Side-chain chemistry of a minibinder against a spider PDZ domain

How do you cover a surface where greasy side chains lie among carboxylates and exposed backbone, without leaving the polar groups stripped of both water and partners? That was the problem posed by this site on a PDZ domain-containing protein from Nephilidae.

The target sequence: MSAKCIWVQLNGPPWGFRMKEEIKGDGASLVVSRVNSKGREQGLKEGDRVLSVNGQPTAEMTHADAQRVIRESSSGIELQIERYSI

The starting 84-residue minibinder: GRSVGVAVKGGVVRISRSATPAARRRLRRLLNFFRASFTNATPEERARTRRILERAAARASGANREIIEAVIRAPKFSFEESRQ

This is the structural model for those sequences.
Amino acid sequence: MSAKCIWVQLNGPPWGFRMKEEIKGDGASLVVSRVNSKGREQGLKEGDRVLSVNGQPTAEMTHADAQRVIRESSSGIELQIERYSI
Amino acid sequence: GRSVGVAVKGGVVRISRSATPAARRRLRRLLNFFRASFTNATPEERARTRRILERAAARASGANREIIEAVIRAPKFSFEESRQ
Repeated sequence: MSAKCIWVQLNGPPWGFRMKEEIKGDGASLVVSRVNSKGREQGLKEGDRVLSVNGQPTAEMTHADAQRVIRESSSGIELQIERYSI
Repeated sequence: GRSVGVAVKGGVVRISRSATPAARRRLRRLLNFFRASFTNATPEERARTRRILERAAARASGANREIIEAVIRAPKFSFEESRQ
């Protein structure tokens, strides 16, 4: 089992993915829940845990704040994600 | 101003037993961000993560800033959770 930190550039709306909040014993995480072909071509996969959006850690924002940042972007955004593989 | 009871000793973040549940959750989330960002990271990726946290600290104030600054100063990524 290993985790990777990956930087994903998304080129503009429509973004090609949706997020959901996943709750575990130590808190909530933002997780990529759906990815269409555009999102996959740009490097996203379902299950990716979103660590930062345009250089702002999701750890310091609410789920709603993270969605707002993405929604208000009119150009590309950069996501930092954590991906597990076994 | 300082009010959250967060300190760094021996490279480990310690949080006061009297800290609020919200402050503890925020610390935990930031330490997890730091650990996840550094796991299997290149030196360049680590530097990028430090800049992200430094900018976050610059935007924050009060207890939130104190928590972020403690995370930045914790070179071992270790944190002490409440004892069982």

All structures and binding effects here came from computation, not experiment. Every edit was made to the binder, and each trial was compared with the current lead, meaning the best design up to that point.

The first trial was Arg26Phe, in helix 1, where the arginine only grazed target Glu60. The bottom line was improved predicted binding, and the edit was kept. The new ring lay against target Ala59 and Glu60, probably offering a better packing surface than the flexible arginine had.

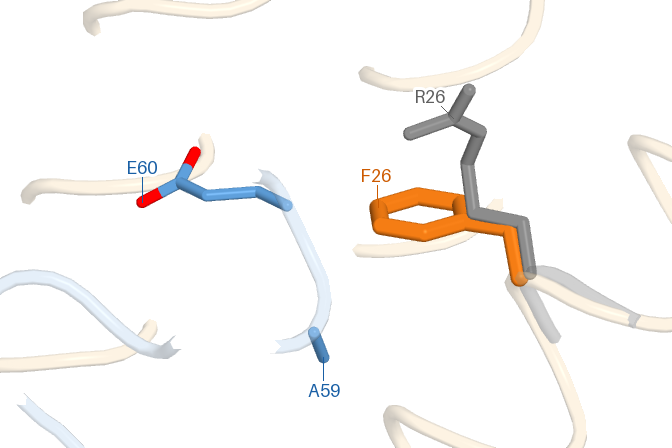
Arg26Phe beside target Ala59 and Glu60, with the old side chain gray, the new one orange and target residues blue. Throughout, dashed lines are the polar contacts of just the one model drawn; the description keeps to bonds found in a majority of the models.

Next came Arg29Ala + Ala56Gln. Binder Arg29, in helix 1, hydrogen-bonded to the backbone of target Thr58 and rested on target Ala59, while binder Ala56, in helix 2, brushed target Pro57 and Glu60. For this binder, the pair was predicted to hinder binding severely. No reliable bound arrangement emerged. Alanine's methyl cannot replace that hydrogen bond, but the larger glutamine may also have interfered.

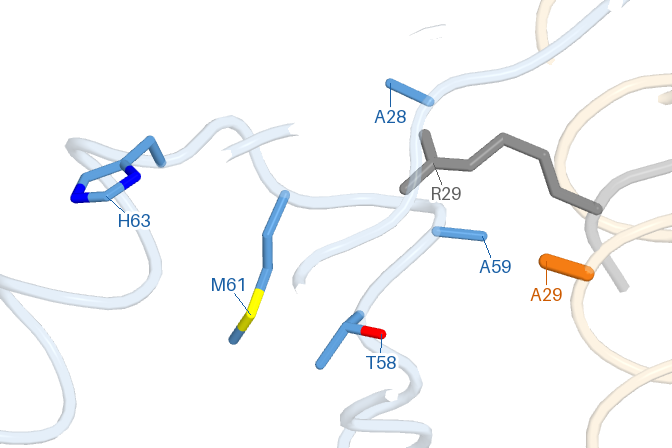
Arg29Ala near target Ala28, Thr58, Ala59 and Met61.

Arg59Lys changed a helix 2 arginine that lay against target Gln56 and formed a salt bridge with target Glu60. The variant's affinity was estimated to be far below the current lead's. Lysine kept the charge but held no lasting contact, suggesting that charge alone could not reproduce the reach and geometry of the guanidinium group.

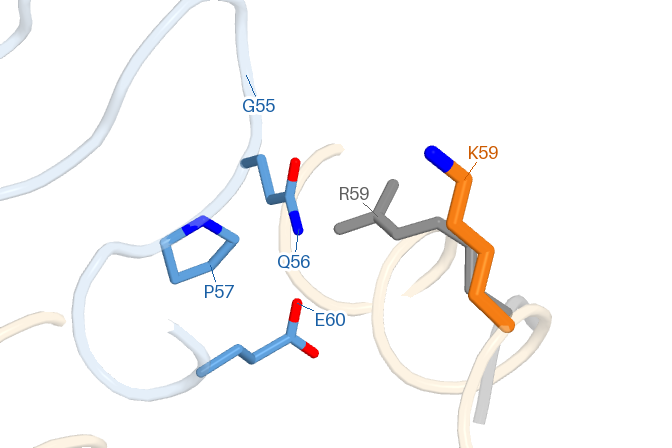
Arg59Lys near target Gln56, Pro57 and Glu60.

Arg59His replaced the same partner of target Gln56 and Glu60. The computed verdict was much poorer binding, and the complex could not be modelled with confidence. Histidine is shorter and mostly uncharged, so it was unlikely to maintain the salt bridge.

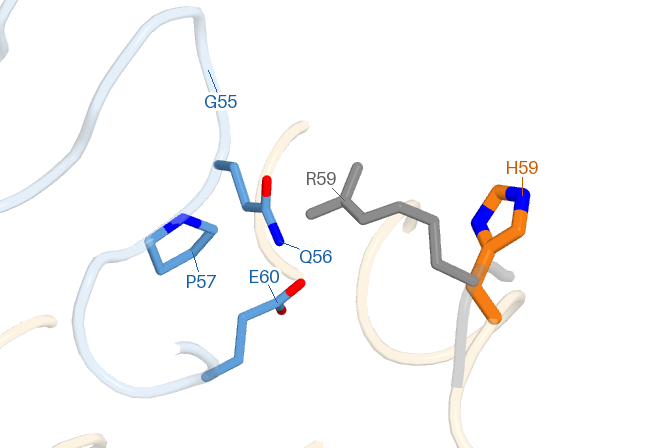
Arg59His near target Gln56, Pro57 and Glu60.

Arg28Tyr altered a helix 1 residue that both packed and formed a salt bridge with target Asp26. In the model, this hindered binding greatly. With no dependable pose to inspect, loss of the charge pair was only a plausible explanation.

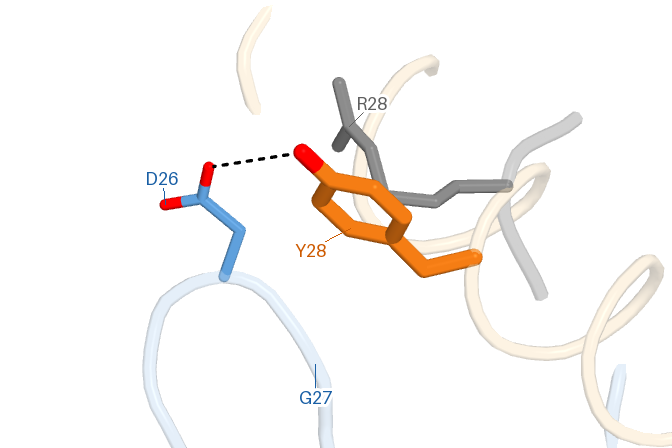
Arg28Tyr beside target Asp26 and Gly27.

Ala36Ser + Ser37Arg changed neighbours in helix 1. The alanine sat against target Leu51 and Glu82, and the serine hydrogen-bonded to target Gln80. Estimated affinity fell far below that of the current lead, and the binder found no convincing placement. A hydroxyl facing leucine or a long arginine in a tight space could each have been responsible.

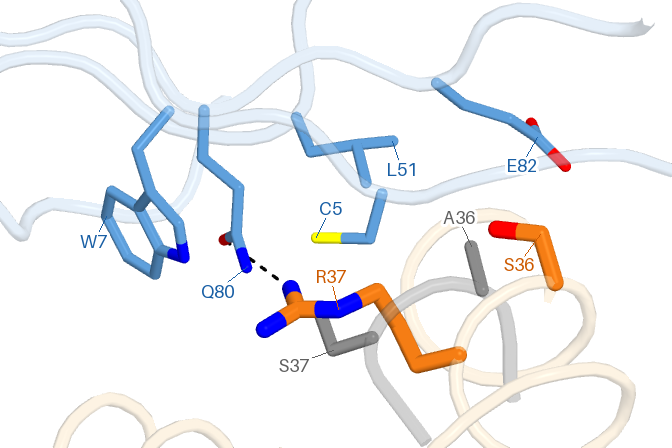
Ala36Ser + Ser37Arg near target Leu51, Gln80 and Glu82.

Val12Arg + Phe34Lys replaced hydrophobic residues in strand 2 and helix 1, neither in sustained contact with the target. The upshot was better predicted binding, and both edits were carried forward. Neither new side chain engaged the target steadily, so the contacts did not explain the gain. Extra positive charge may have suited the acidic site.

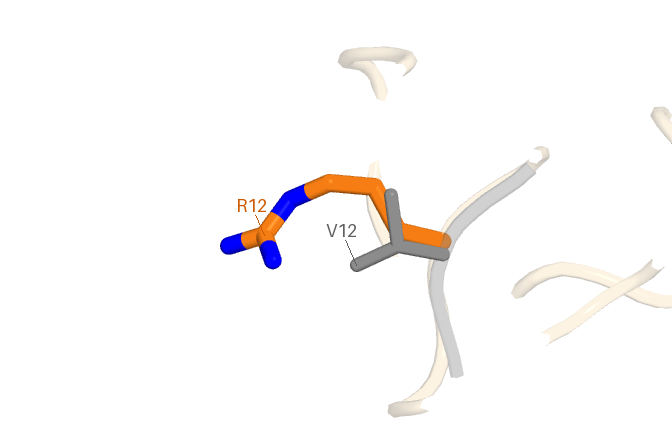
Val12Arg, with no target residue close enough to be drawn.

Arg59Trp put an indole in place of the arginine that contacted target Gln56 and Glu60. For this binder, the edit was expected to hinder binding. Tryptophan made no persistent contact, so the salt bridge was apparently given up for nothing in return.

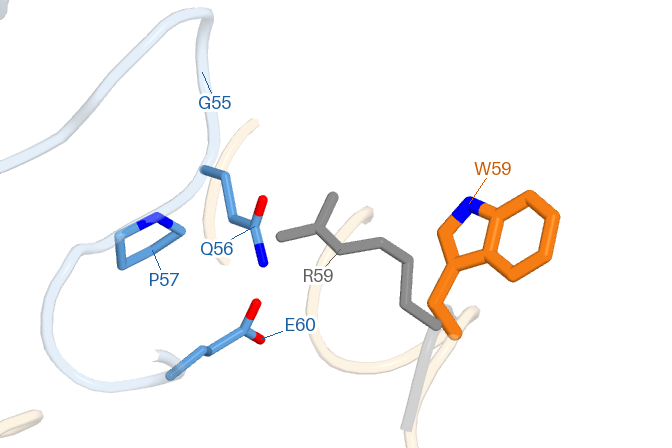
Arg59Trp near target Gln56, Pro57 and Glu60.

Ser37Ala + Asn64Lys removed the hydroxyl bonded to target Gln80 and changed a helix 3 residue with no regular target partner. Affinity was estimated to be higher than the current lead's, and this variant took over. Binder Ala37 lightly touched target Cys5, Leu51 and Gln80, while binder Lys64 settled against target Glu60. Elsewhere, binder Thr49 gained a hydrogen bond to target Gln80, binder Arg29 gained one to the backbone of target Ala28, and binder Leu30 eased away from target Ala59. The interface seemed to have resettled favorably, though neither edit could be credited alone.

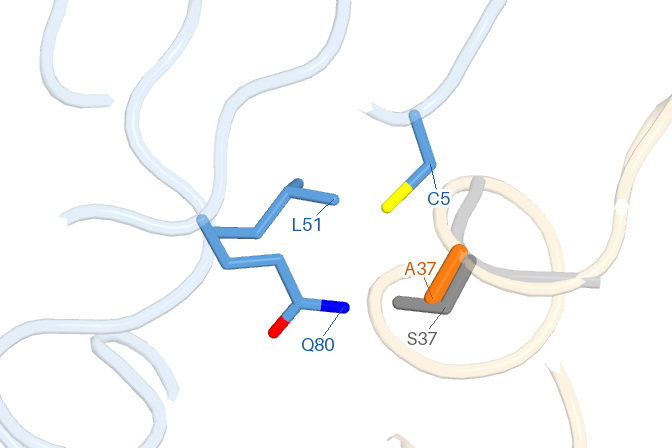
Ser37Ala beside target Cys5, Leu51 and Gln80.

Phe33Val + Ala36Tyr redistributed bulk along helix 1. The phenylalanine covered target Leu51, Pro57 and Gln80, and the alanine met target Leu51 and Glu82. The bottom line was far poorer predicted binding. The valine reached only target Leu51, while the tyrosine kept alanine's partners and added target Arg49. Lost coverage, crowding by the tyrosine, or both probably outweighed that addition.

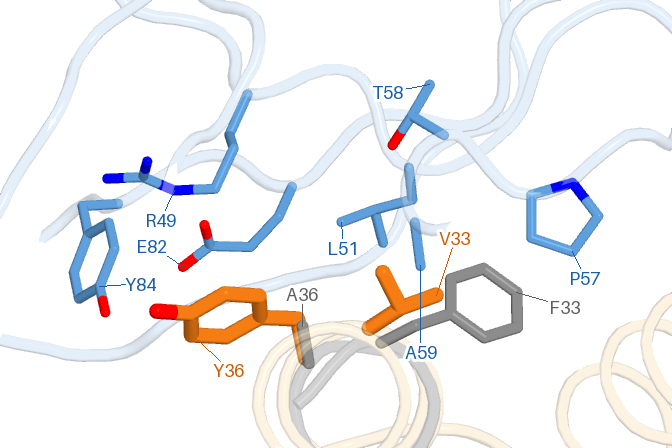
Phe33Val + Ala36Tyr near target Arg49, Leu51, Pro57 and Glu82.

Phe26Ile + Glu45Asp changed the ring lying on target Ala59 and Glu60, along with a helix 2 glutamate that skimmed target Cys5. The pair was modelled as roughly binding-neutral and was not adopted. The isoleucine only brushed the ring's former partners, the aspartate hydrogen-bonded to target Trp7, and binder Arg29 lost a bond to the backbone of target Met61. These changes may have cancelled, or each may have mattered little.

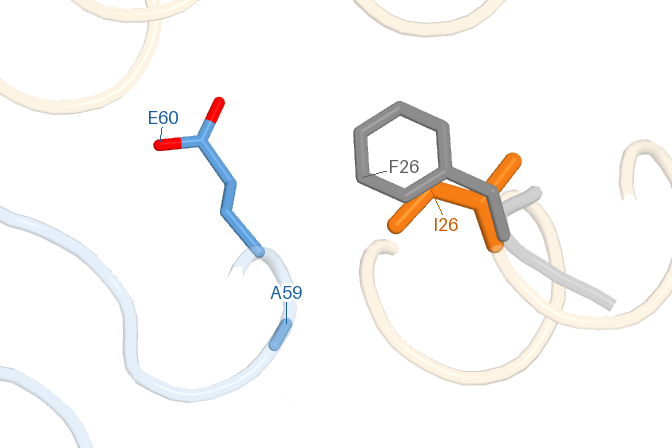
Phe26Ile beside target Ala59 and Glu60.

Arg29Leu + Arg48Glu replaced two arginines. By now binder Arg29 hydrogen-bonded to the backbone of target Ala28, Thr58, Ala59 and Met61, while binder Arg48, in helix 2, lay on target Trp7 and paired with target Glu78. Estimated affinity was much lower than the current lead's. Leucine still packed against target Ala59 and glutamate against target Trp7, but the backbone bonds and salt bridge vanished, as did the contacts of binder Thr49 and Lys64. Packing alone seemed insufficient, and the new carboxylate may have repelled target Glu78.

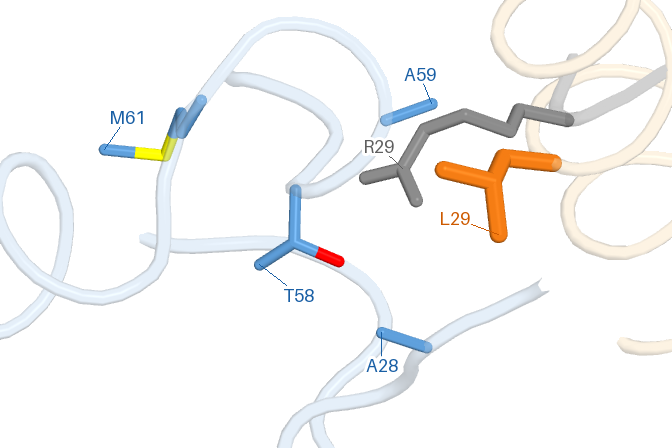
Arg29Leu near target Ala28, Thr58, Ala59 and Met61.

Phe33Glu swapped the ring over target Leu51, Pro57 and Gln80 for an acid. The prediction came down to much poorer binding, with no trustworthy pose. A carboxylate is costly to pull out of water, and this largely nonpolar patch presumably offered little compensation.

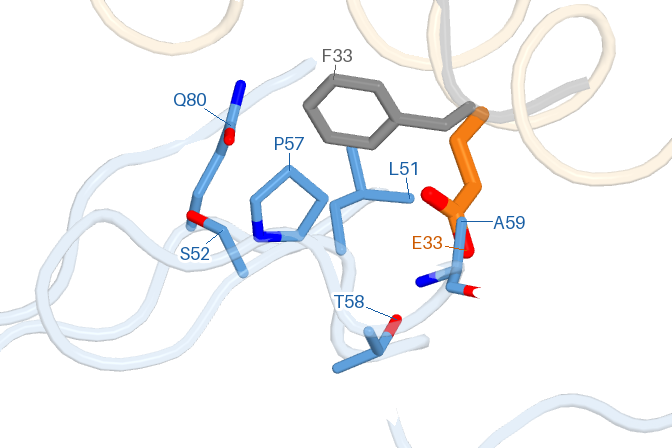
Phe33Glu laid onto the earlier design's pose, near target Leu51, Pro57 and Gln80.

Arg28Val + Leu30Lys changed helix 1 residues that by then only grazed target Asp26 and Ala59, respectively. For this binder, the pair was computed to hinder binding severely, and its placement became uncertain. Such light contacts did not explain so large a loss, although valine's low helix propensity might have contributed.

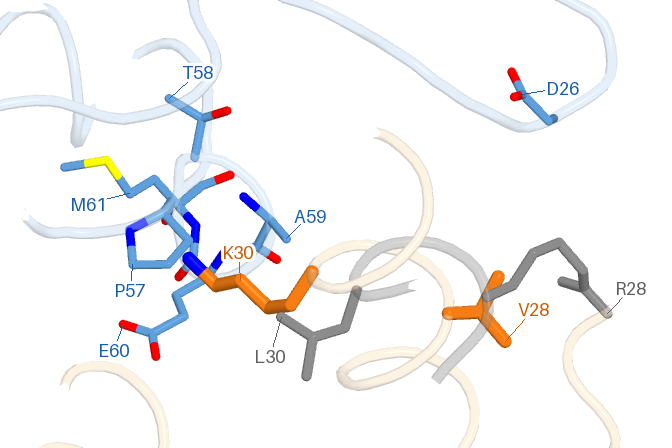
Arg28Val + Leu30Lys laid onto the earlier design's pose, near target Asp26 and Ala59.

Asn40Ser + Arg59Lys altered a loop asparagine hydrogen-bonded to the backbone of target Ala3 and the arginine paired with target Glu60. The variant's affinity was estimated to be lower than the current lead's. The shorter serine scarcely reached target Ala3, and lysine again found no stable partner. Either missing polar contact could have contributed.

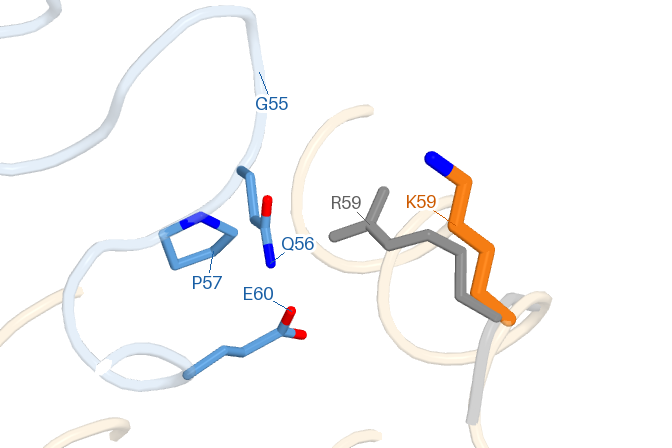
Arg59Lys beside target Gly55, Gln56, Pro57 and Glu60.

Ala36Leu enlarged the side chain facing target Leu51 and Glu82. The computed result was far poorer binding. Leucine touched the same residues, but binder Arg29 lost its bond to the backbone of target Met61. That bond had also disappeared in a neutral trial, so it was hardly the whole story. The extra bulk may have kept helix 1 from seating closely.

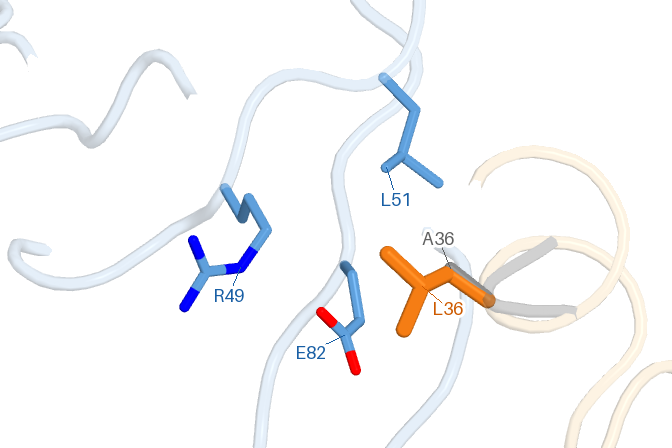
Ala36Leu near target Arg49, Leu51 and Glu82.

Arg29Phe + Thr49His replaced the arginine bonded to the backbone of target Ala28, Thr58, Ala59 and Met61, and the helix 2 threonine bonded to target Gln80. Together they were predicted to hinder binding greatly, and no credible complex emerged. A phenyl ring cannot donate arginine's hydrogen bonds, though the histidine's share of the loss was unknown.

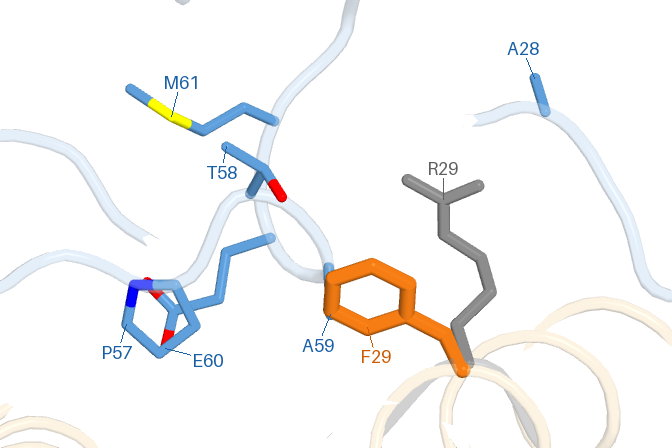
Arg29Phe laid onto the earlier design's pose, near target Ala28, Thr58, Ala59 and Met61.

Glu45Asp + Arg59Phe changed the glutamate skimming target Cys5 and the arginine paired with target Glu60. Estimated affinity was close to that of the current lead, which stayed in place. Aspartate again hydrogen-bonded to target Trp7, while phenylalanine had no lasting contact. The new bond may have offset the lost salt bridge, or binder Lys64 on target Glu60 may have made the arginine less important.

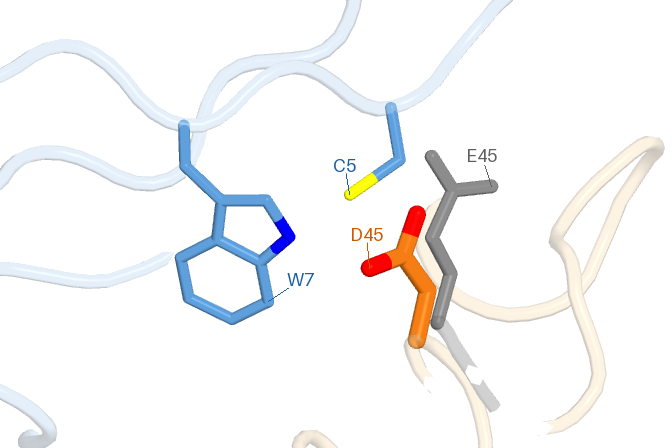
Glu45Asp beside target Cys5 and Trp7.

Phe33Met + Arg48Ile replaced the ring on target Leu51, Pro57 and Gln80 and the arginine on target Trp7 and Glu78. The bottom line was poorer predicted binding. Methionine retained target Leu51 and Pro57, and isoleucine retained target Trp7 without the salt bridge. Binder Leu30 regained its packing on target Ala59, but binder Arg29 and Asn40 lost their bonds to the backbone of target Met61 and Ala3, respectively. The nonpolar replacements seemed to preserve only part of the fit.

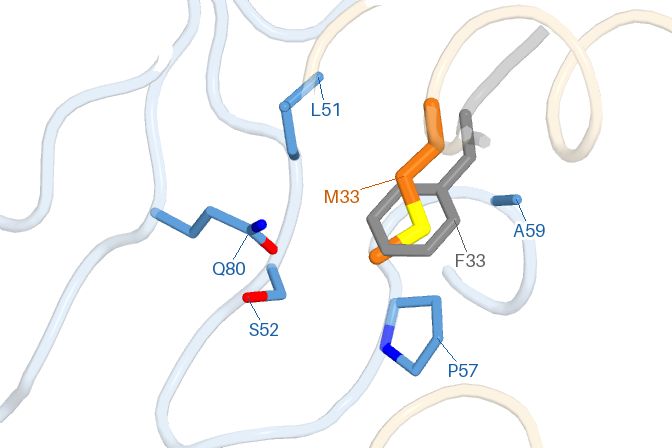
Phe33Met near target Leu51, Pro57 and Gln80.

The best design overall carried Val12Arg + Arg26Phe + Phe34Lys + Ser37Ala + Asn64Lys and was predicted to bind far better than the start, with a confidently modelled interface.

Its sequence: GRSVGVAVKGGRVRISRSATPAARRFLRRLLNFKRAAFTNATPEERARTRRILERAAARASGAKREIIEAVIRAPKFSFEESRQ

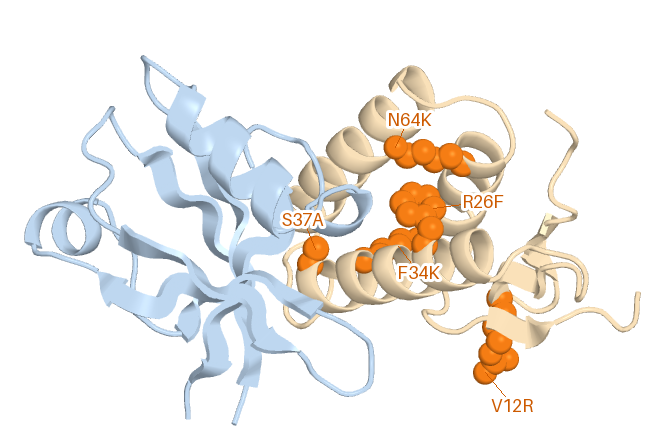
The whole final complex, with the target pale blue, the binder pale orange and side chains that differ from the start as orange spheres.

Along binder helix 1, the predictions favored a hydrophobic residue at 26 over target Ala59 and Glu60, arginine at 29 to bond with exposed target backbone, phenylalanine at 33 across target Leu51, Pro57 and Gln80, and small residues at 36 and 37. Around that core, the favored design placed binder Asn40 on the backbone of target Ala3, binder Arg48 on target Trp7 and Glu78, binder Thr49 on target Gln80, and binder Ile52 on target Gly55 and Pro57. Binder Arg59 and Lys64 supplied positive charge at target Glu60. Several of these preferences rested on paired edits, and binder Ile52 was never varied.

The predictions argued against an acid at binder position 33, bulk at 36, and variants that gave up the arginine at 28, 29 or 48. Replacing binder Arg59 was tolerated only in one paired edit, and even lysine was no safe substitute.